# Mutations in a minibinder against a STAS/SEC14 domain-containing protein

The target was a STAS/SEC14 domain-containing protein from Pseudomonadota.

Target sequence: MPFPAHGEFSLRVDGRLLIAELTGPWNIELVDRYRIEVAPFIKQLAPDGPWGQIAICHRSVLAPRDALQALADGARVLAGQYHRVAMAYVLPPEVEGHGIMESVFARMYAGFQAVECFETLASARDWTLAQIDAASMTP

Starting binder sequence: GMTWEEALNFLVYILIFLLDEGYITLDPNDPTLVRITRSMFRRLLPGYDEEDFKRFFEEVIEKLRNR

Predicted starting complex, target first:
């Protein structure tokens, strides 16, 4: 049963943004590792109010259904309990699966997590910060 | 590195999702299916050649048909 994790990621905080570098394709074992590694960053960000995440995607963004479901389950917790107000994907055209996965992410997060895909980090950052600002103004 | 069987199963898992959601068809000439399979084969099994890819692709199609 144990399958090695495939794909790579790294995480850093930039103000109210959690920046992820993600190199796919990826599997559910990588999502499991992400859940462990993201925890201290959530503890850093969530107490101070709304925050957002940007995933900068490299190589491939394709993943099997079980990995995508695990990611969606985690996203429900982050959005519902830990104040993540925006999820942005940087998906330039050279990333394998970019057109397919734009549609998949939109459906996957529908109803609980604001999500958008962008070709550049700059546009993802602008949108994500705008989402955070809007959420911070809500009484 | 991945073994042949590990790469086959990983890719088939991805492709089953894409097939079930309508992003690819089971036609061996479907350009999206061929392109994704070839790209993944080269990435996951870099020591293999085009003759090996033909065998790998046949195995992928067989697994998708019998899913």
């Amino acid at each position: 049963m144990p399958f090695p994790a495939h794909g790579e990621f790294s995480l850093r905080v930039d103000g109210r943004l959690l920046i992820a570098e993600l190199t796919g394709p990826w599997n559910i074992e990588l999502v499991d590792r992400y859940r462990i590694e993201v925890a201290p960053f959530i503890k850093q960000l969530a107490p101070d109010g709304p925050w957002g995440q940007i995933a900068i995607c490299h190589r491939s963004v394709l993943a099997p259904r079980d990995a995508l479901q695990a990611l969606a389950d985690g996203a429900r917790v982050l959005a519902g309990q830990y104040h993540r107000v925006a999820m942005a994907y940087v998906l330039p055209p050279e990333v394998e699966g970019h057109g397919i996965m734009e549609s998949v992410f939109a459906r996957m997060y529908a109803g609980f997590q604001a999500v958008e895909c962008f070709e550049t980090l700059a546009s993802a950052r602008d949108w994500t910060l705008a989402q955070i600002d809007a959420a911070s103004m809500t009484p | 590195g991945m073994t042949w069987e590990e790469a086959l199963n990983f890719l088939v898992y991805i492709l089953i999702f894409l097939l079930d959601e309508g992003y690819i068809t089971l036609d061996p000439n479907d350009p999206t299916l061929v392109r994704i399979t070839r790209s993944m084969f080269r990435r996951l099994l870099p020591g293999y050649d085009e003759e090996d890819f033909k065998r790998f692709f046949e195995e992928v199609i067989e697994k998708l048909r019998n899913r």

All structures and binding effects described here were computed predictions, not measurements.

## Y23W

Y23W was far inferior to the starting design by the score. In the binder's loop, Y23 had packed against target I100 and V104 and hydrogen-bonded to S103 and R107. With tryptophan, the binder could not be placed reliably, perhaps because the bulkier ring, lacking a hydroxyl, fitted this site poorly.

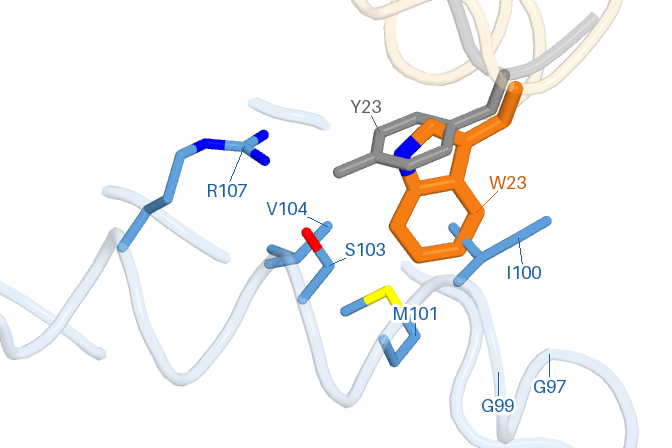
Y23W is overlaid on the parent's pose near target I100, S103, V104 and R107, with the old side chain gray, the new one orange and target residues blue. Only one of the repeated predictions is pictured each time, with dashes for its possible hydrogen bonds; only those that persist from model to model count as bonds in the text.

## L18V

The modelled interface deteriorated with L18V. Leucine on binder helix 1 had rested on target L62 and I100, which the shorter valine only grazed, suggesting that this hydrophobic patch required reach. Binder E21 also lost its salt bridge to target R65, and binder Y23 its packing on V104.

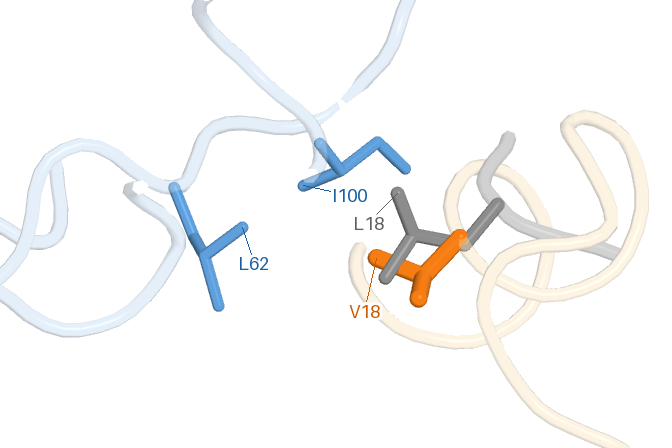
L18V is shown with target L62 and I100.

## F17L

F17L was inferior by the score. The phenylalanine on helix 1 had touched target R65, L68 and V104, whereas leucine fell short of V104. Binder Y23 lost its own V104 contact and its hydrogen bond to R107. The larger ring probably filled this space more completely.

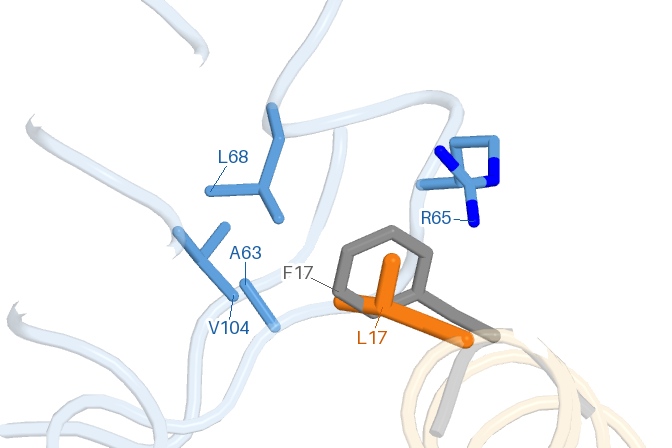
F17L is shown with target R65, L68 and V104.

## L18E

With L18E, the modelled interface deteriorated sharply, and no dependable binding mode emerged. Replacing the leucine that covered target L62 and I100 would have pressed a carboxylate against nonpolar side chains, presumably costing it its hydration without supplying a charged partner.

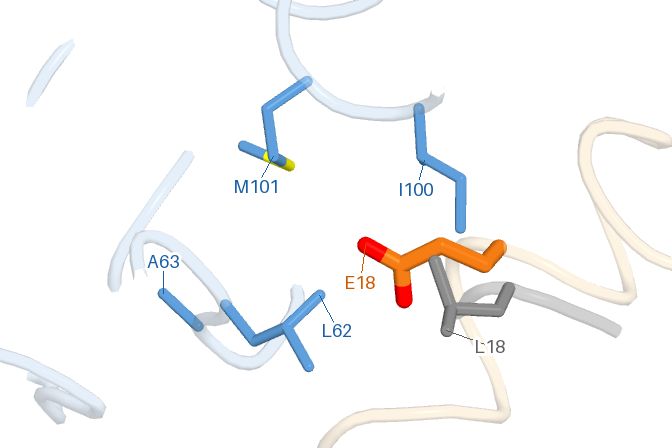
L18E is shown with target L62, A63, I100 and M101.

## F10Y

F10Y left the score essentially unchanged and was not retained. On helix 1, F10 had packed against target H6, P25, W26 and N27. Tyrosine still packed on H6 and P25 and hydrogen-bonded to the W26 backbone, while binder L18 and M40 lost contact with target L62. The new bond may have offset the lost packing.

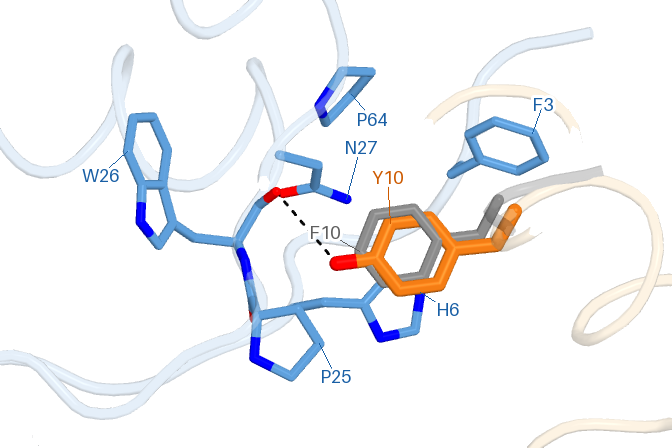
F10Y is shown with target H6, P25, W26 and N27.

## L44Y

L44Y was far superior by the score and became the parent. Leucine on helix 2 had made no persistent target contact, and tyrosine only brushed target P25 and R59. Binder I14 gained packing on P25, while binder M40 lost L62. The ring may have helped seat the helices around P25, but these modest changes did not explain so large a gain.

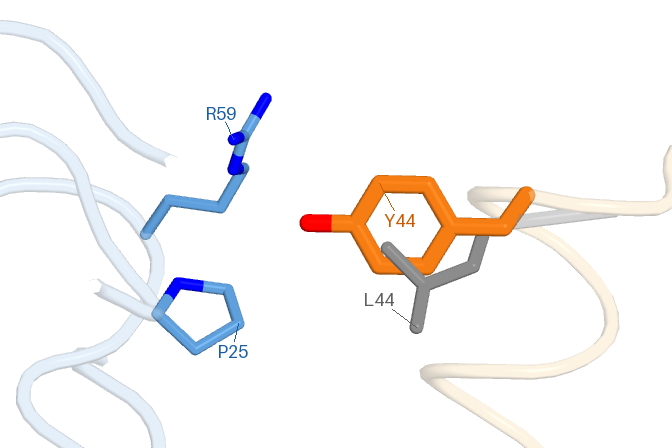
L44Y is shown with target P25 and R59.

## Y23K

The modelled interface improved with Y23K, which was carried forward. Lysine preserved the tyrosine's packing on target I100 and hydrogen bond to S103, though not its V104 contact. Binder D20 regained a salt bridge with target R65, and binder L18 lost I100. A flexible chain with a terminal hydrogen-bond donor apparently served this loop position better than a ring.

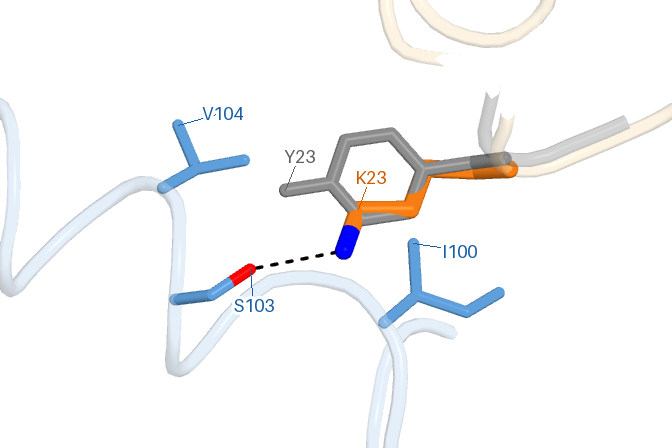
Y23K is shown with target I100, S103 and V104.

## K23E

By the score, K23E was inferior to the new parent. Glutamate still lay against target I100 but lacked the hydrogen bond to S103. Because both tyrosine and lysine had made that bond, its loss was a plausible cause, although charge reversal may also have contributed.

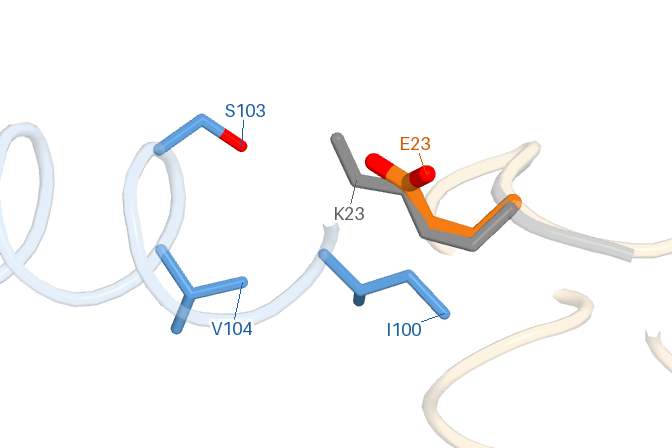
K23E is shown with target I100, S103 and V104.

## Y13E/I16D/M40F

Y13E/I16D/M40F was superior by the score and became the parent. On helix 1, D16 formed a salt bridge with target R65, where isoleucine had made no lasting contact. E13 kept the tyrosine's packing on target P64 but exchanged packing and a hydrogen bond with D66 for a like-charge approach. On helix 2, F40 packed on target P25, as methionine had.

Binder F10 gained contacts with target N27 and P64, while binder S39 lost its hydrogen bond to E96. The new salt bridge was chemically favorable, but no single mutation could be credited.

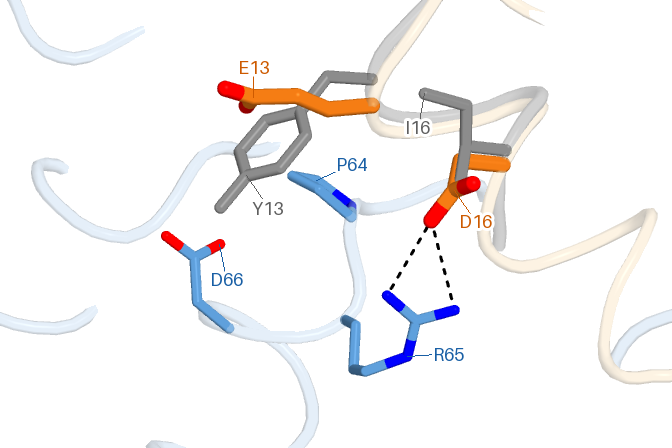
Y13E and I16D are shown with target P64, R65 and D66.

## F40Y

F40Y caused the modelled interface to deteriorate. Either ring packed on target P25, but with tyrosine, binder I14 lost that proline, while binder S39 recovered its hydrogen bond to target E96. The added hydroxyl may have disturbed local packing, although the contacts gave no clear explanation.

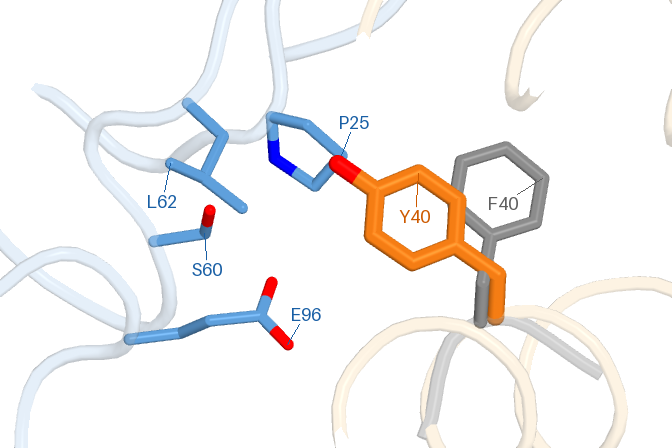
F40Y is shown with target P25, S60, L62 and E96.

## L18G/R35E/R43A

L18G/R35E/R43A was greatly inferior by the score. Glycine removed the packing of binder L18 on target L62. On helix 2, alanine removed R43's salt bridge to target E96 and its like-charge packing against R59, while position 35 remained only marginally in contact with E96.

Binder E13 and I14 lost target P64 and P25, respectively, whereas binder E21 gained V104 and I36 gained E96. Losing the leucine fitted the earlier results at position 18, but its share of the decline was not isolated.

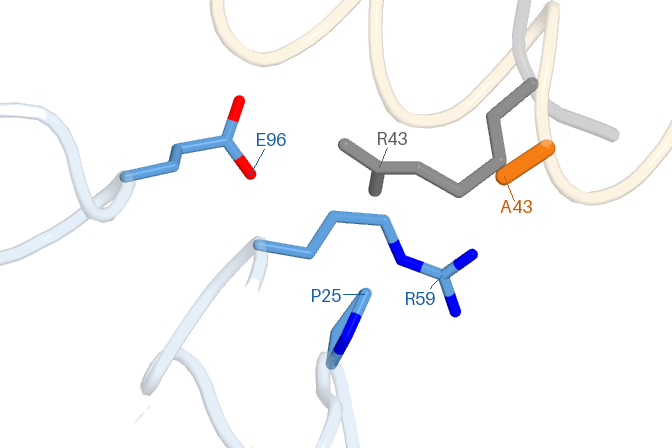
R43A is shown with target P25, R59 and E96.

## I14E

A large deterioration of the modelled interface followed I14E. Isoleucine on helix 1 had packed on target P25, L62, A63 and P64, and glutamate retained all but P25. Binder R35 gained a salt bridge with target E96, and binder I36 packed on it. These gains were probably outweighed by burying a charge against a nonpolar surface.

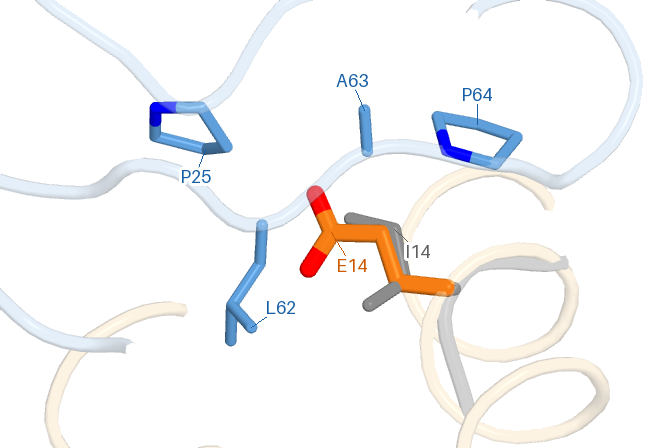
I14E is shown with target P25, L62, A63 and P64.

## E13D

The score hardly moved with E13D, so glutamate stayed. Aspartate maintained packing on target P64 and no longer approached the like charge of D66. Any repulsion relieved by the shorter side chain therefore seemed minor.

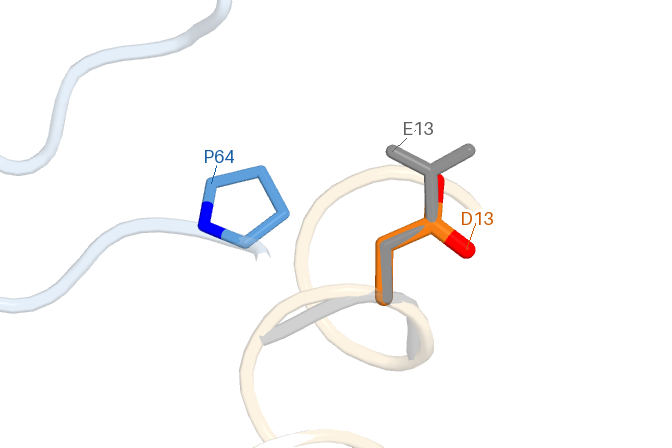
E13D is shown with target P64.

## R43W

R43W was comparable to the parent by the score and was not adopted. Tryptophan gave up arginine's salt bridge to target E96 and its like-charge approach to R59, packing instead on P25, R59, S60 and E96. Binder R35 took over the salt bridge, binder I36 packed on E96, and binder Y44 hydrogen-bonded to R59. These exchanges appeared to balance.

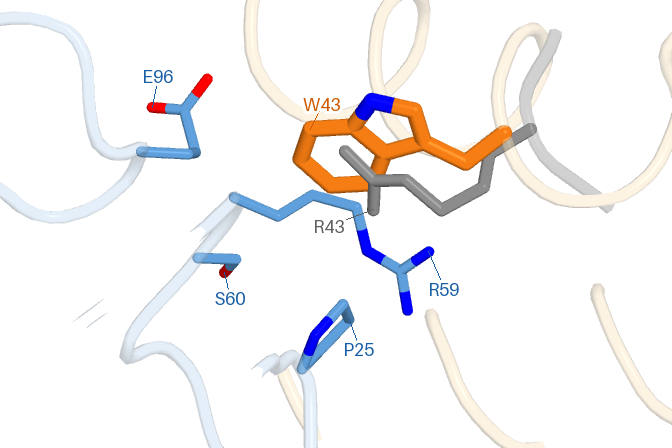
R43W is shown with target P25, R59, S60 and E96.

## F10K/E21K/K23R

F10K/E21K/K23R proved far inferior by the score, leaving the binder's placement uncertain. F10K removed the ring that had packed on target H6, P25, W26, N27 and P64. E21K, on helix 1, put a positive charge where glutamate had paired with target R107. K23R more conservatively altered the partner of target I100 and S103. Lost packing and repulsion were plausible causes but could not be separated.

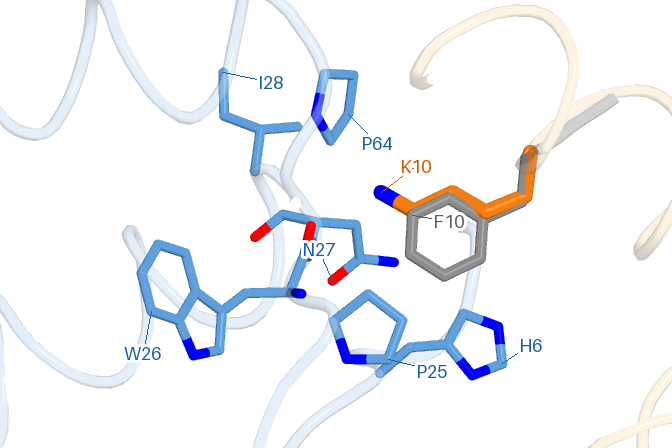
F10K is overlaid on the parent's pose near target H6, P25, W26, N27 and P64.

## F17Y/R35H/I36A

The modelled interface deteriorated markedly with F17Y/R35H/I36A. Y17 retained phenylalanine's contacts with target R65, L68 and V104, and H35, like arginine, scarcely reached E96. On helix 2, I36 had packed on target L62, whereas alanine merely skimmed L62 and E96. Binder I14 also lost target P25. Reduced coverage of L62 or a poorly accommodated hydroxyl at position 17 might have been responsible.

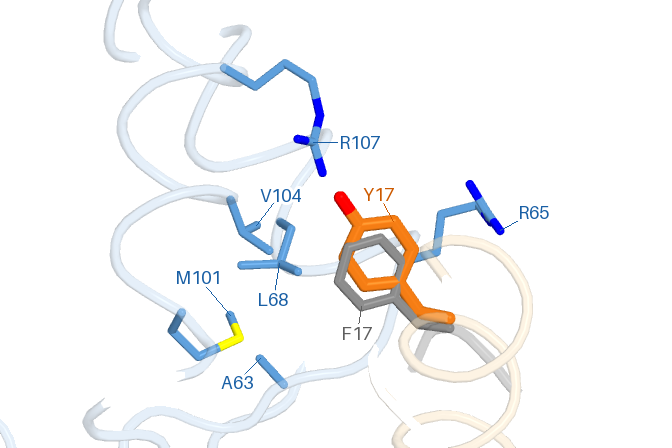
F17Y is shown with target R65, L68 and V104.

## V34T

V34T made no appreciable difference to the score and was not kept. Neither side chain at this helix 2 position engaged the target consistently. Binder I14 lost its packing on target P25, suggesting that this contact alone was not decisive.

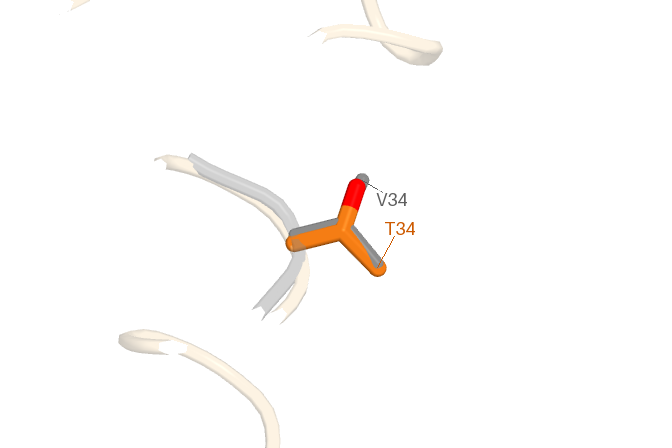
V34T is shown with no target residue close enough to be drawn.

## Final design and target preferences

The best design carried Y13E/I16D/Y23K/M40F/L44Y. It was far superior to the starting design by the score, and its interface was predicted with confidence.

Final binder sequence: GMTWEEALNFLVEILDFLLDEGKITLDPNDPTLVRITRSFFRRYLPGYDEEDFKRFFEEVIEKLRNR

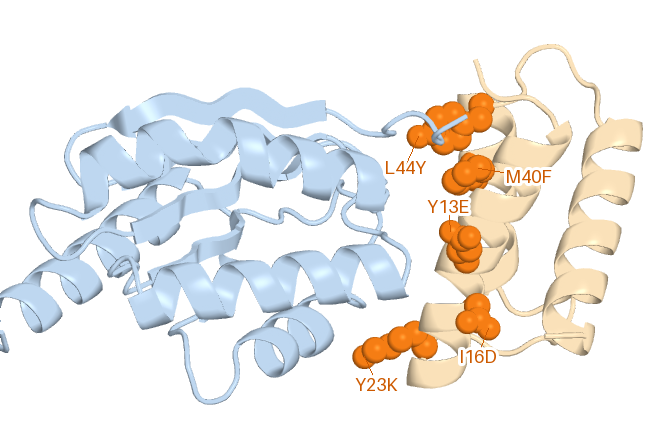
The final complex is shown with the target pale blue, the binder pale orange and side chains that differ from the start as orange spheres.

The predictions favored a hydrophobic center on binder helix 1: I14 against target P25 and L62 to P64, F17 against R65, L68 and V104, and a full-length L18 against L62. An aromatic residue at binder position 10, either phenylalanine or tyrosine, suited the surface around target H6, P25 and W26. From helix 2, I36 covered L62, while F40 and Y44 packed on P25, with L44Y giving the largest gain from a single mutation.

Around this center, the favored design paired binder D16 and D20 with target R65 and binder E21 with R107, although these bridges were not tested individually. Lysine was preferred at binder position 23, reaching target I100 and S103. Binder positions 13, 34 and 43 tolerated the single substitutions tried. The predictions disfavored acidic residues at binder positions 14 and 18, smaller side chains at 17 and 18, tryptophan or glutamate at 23, and tyrosine at 40.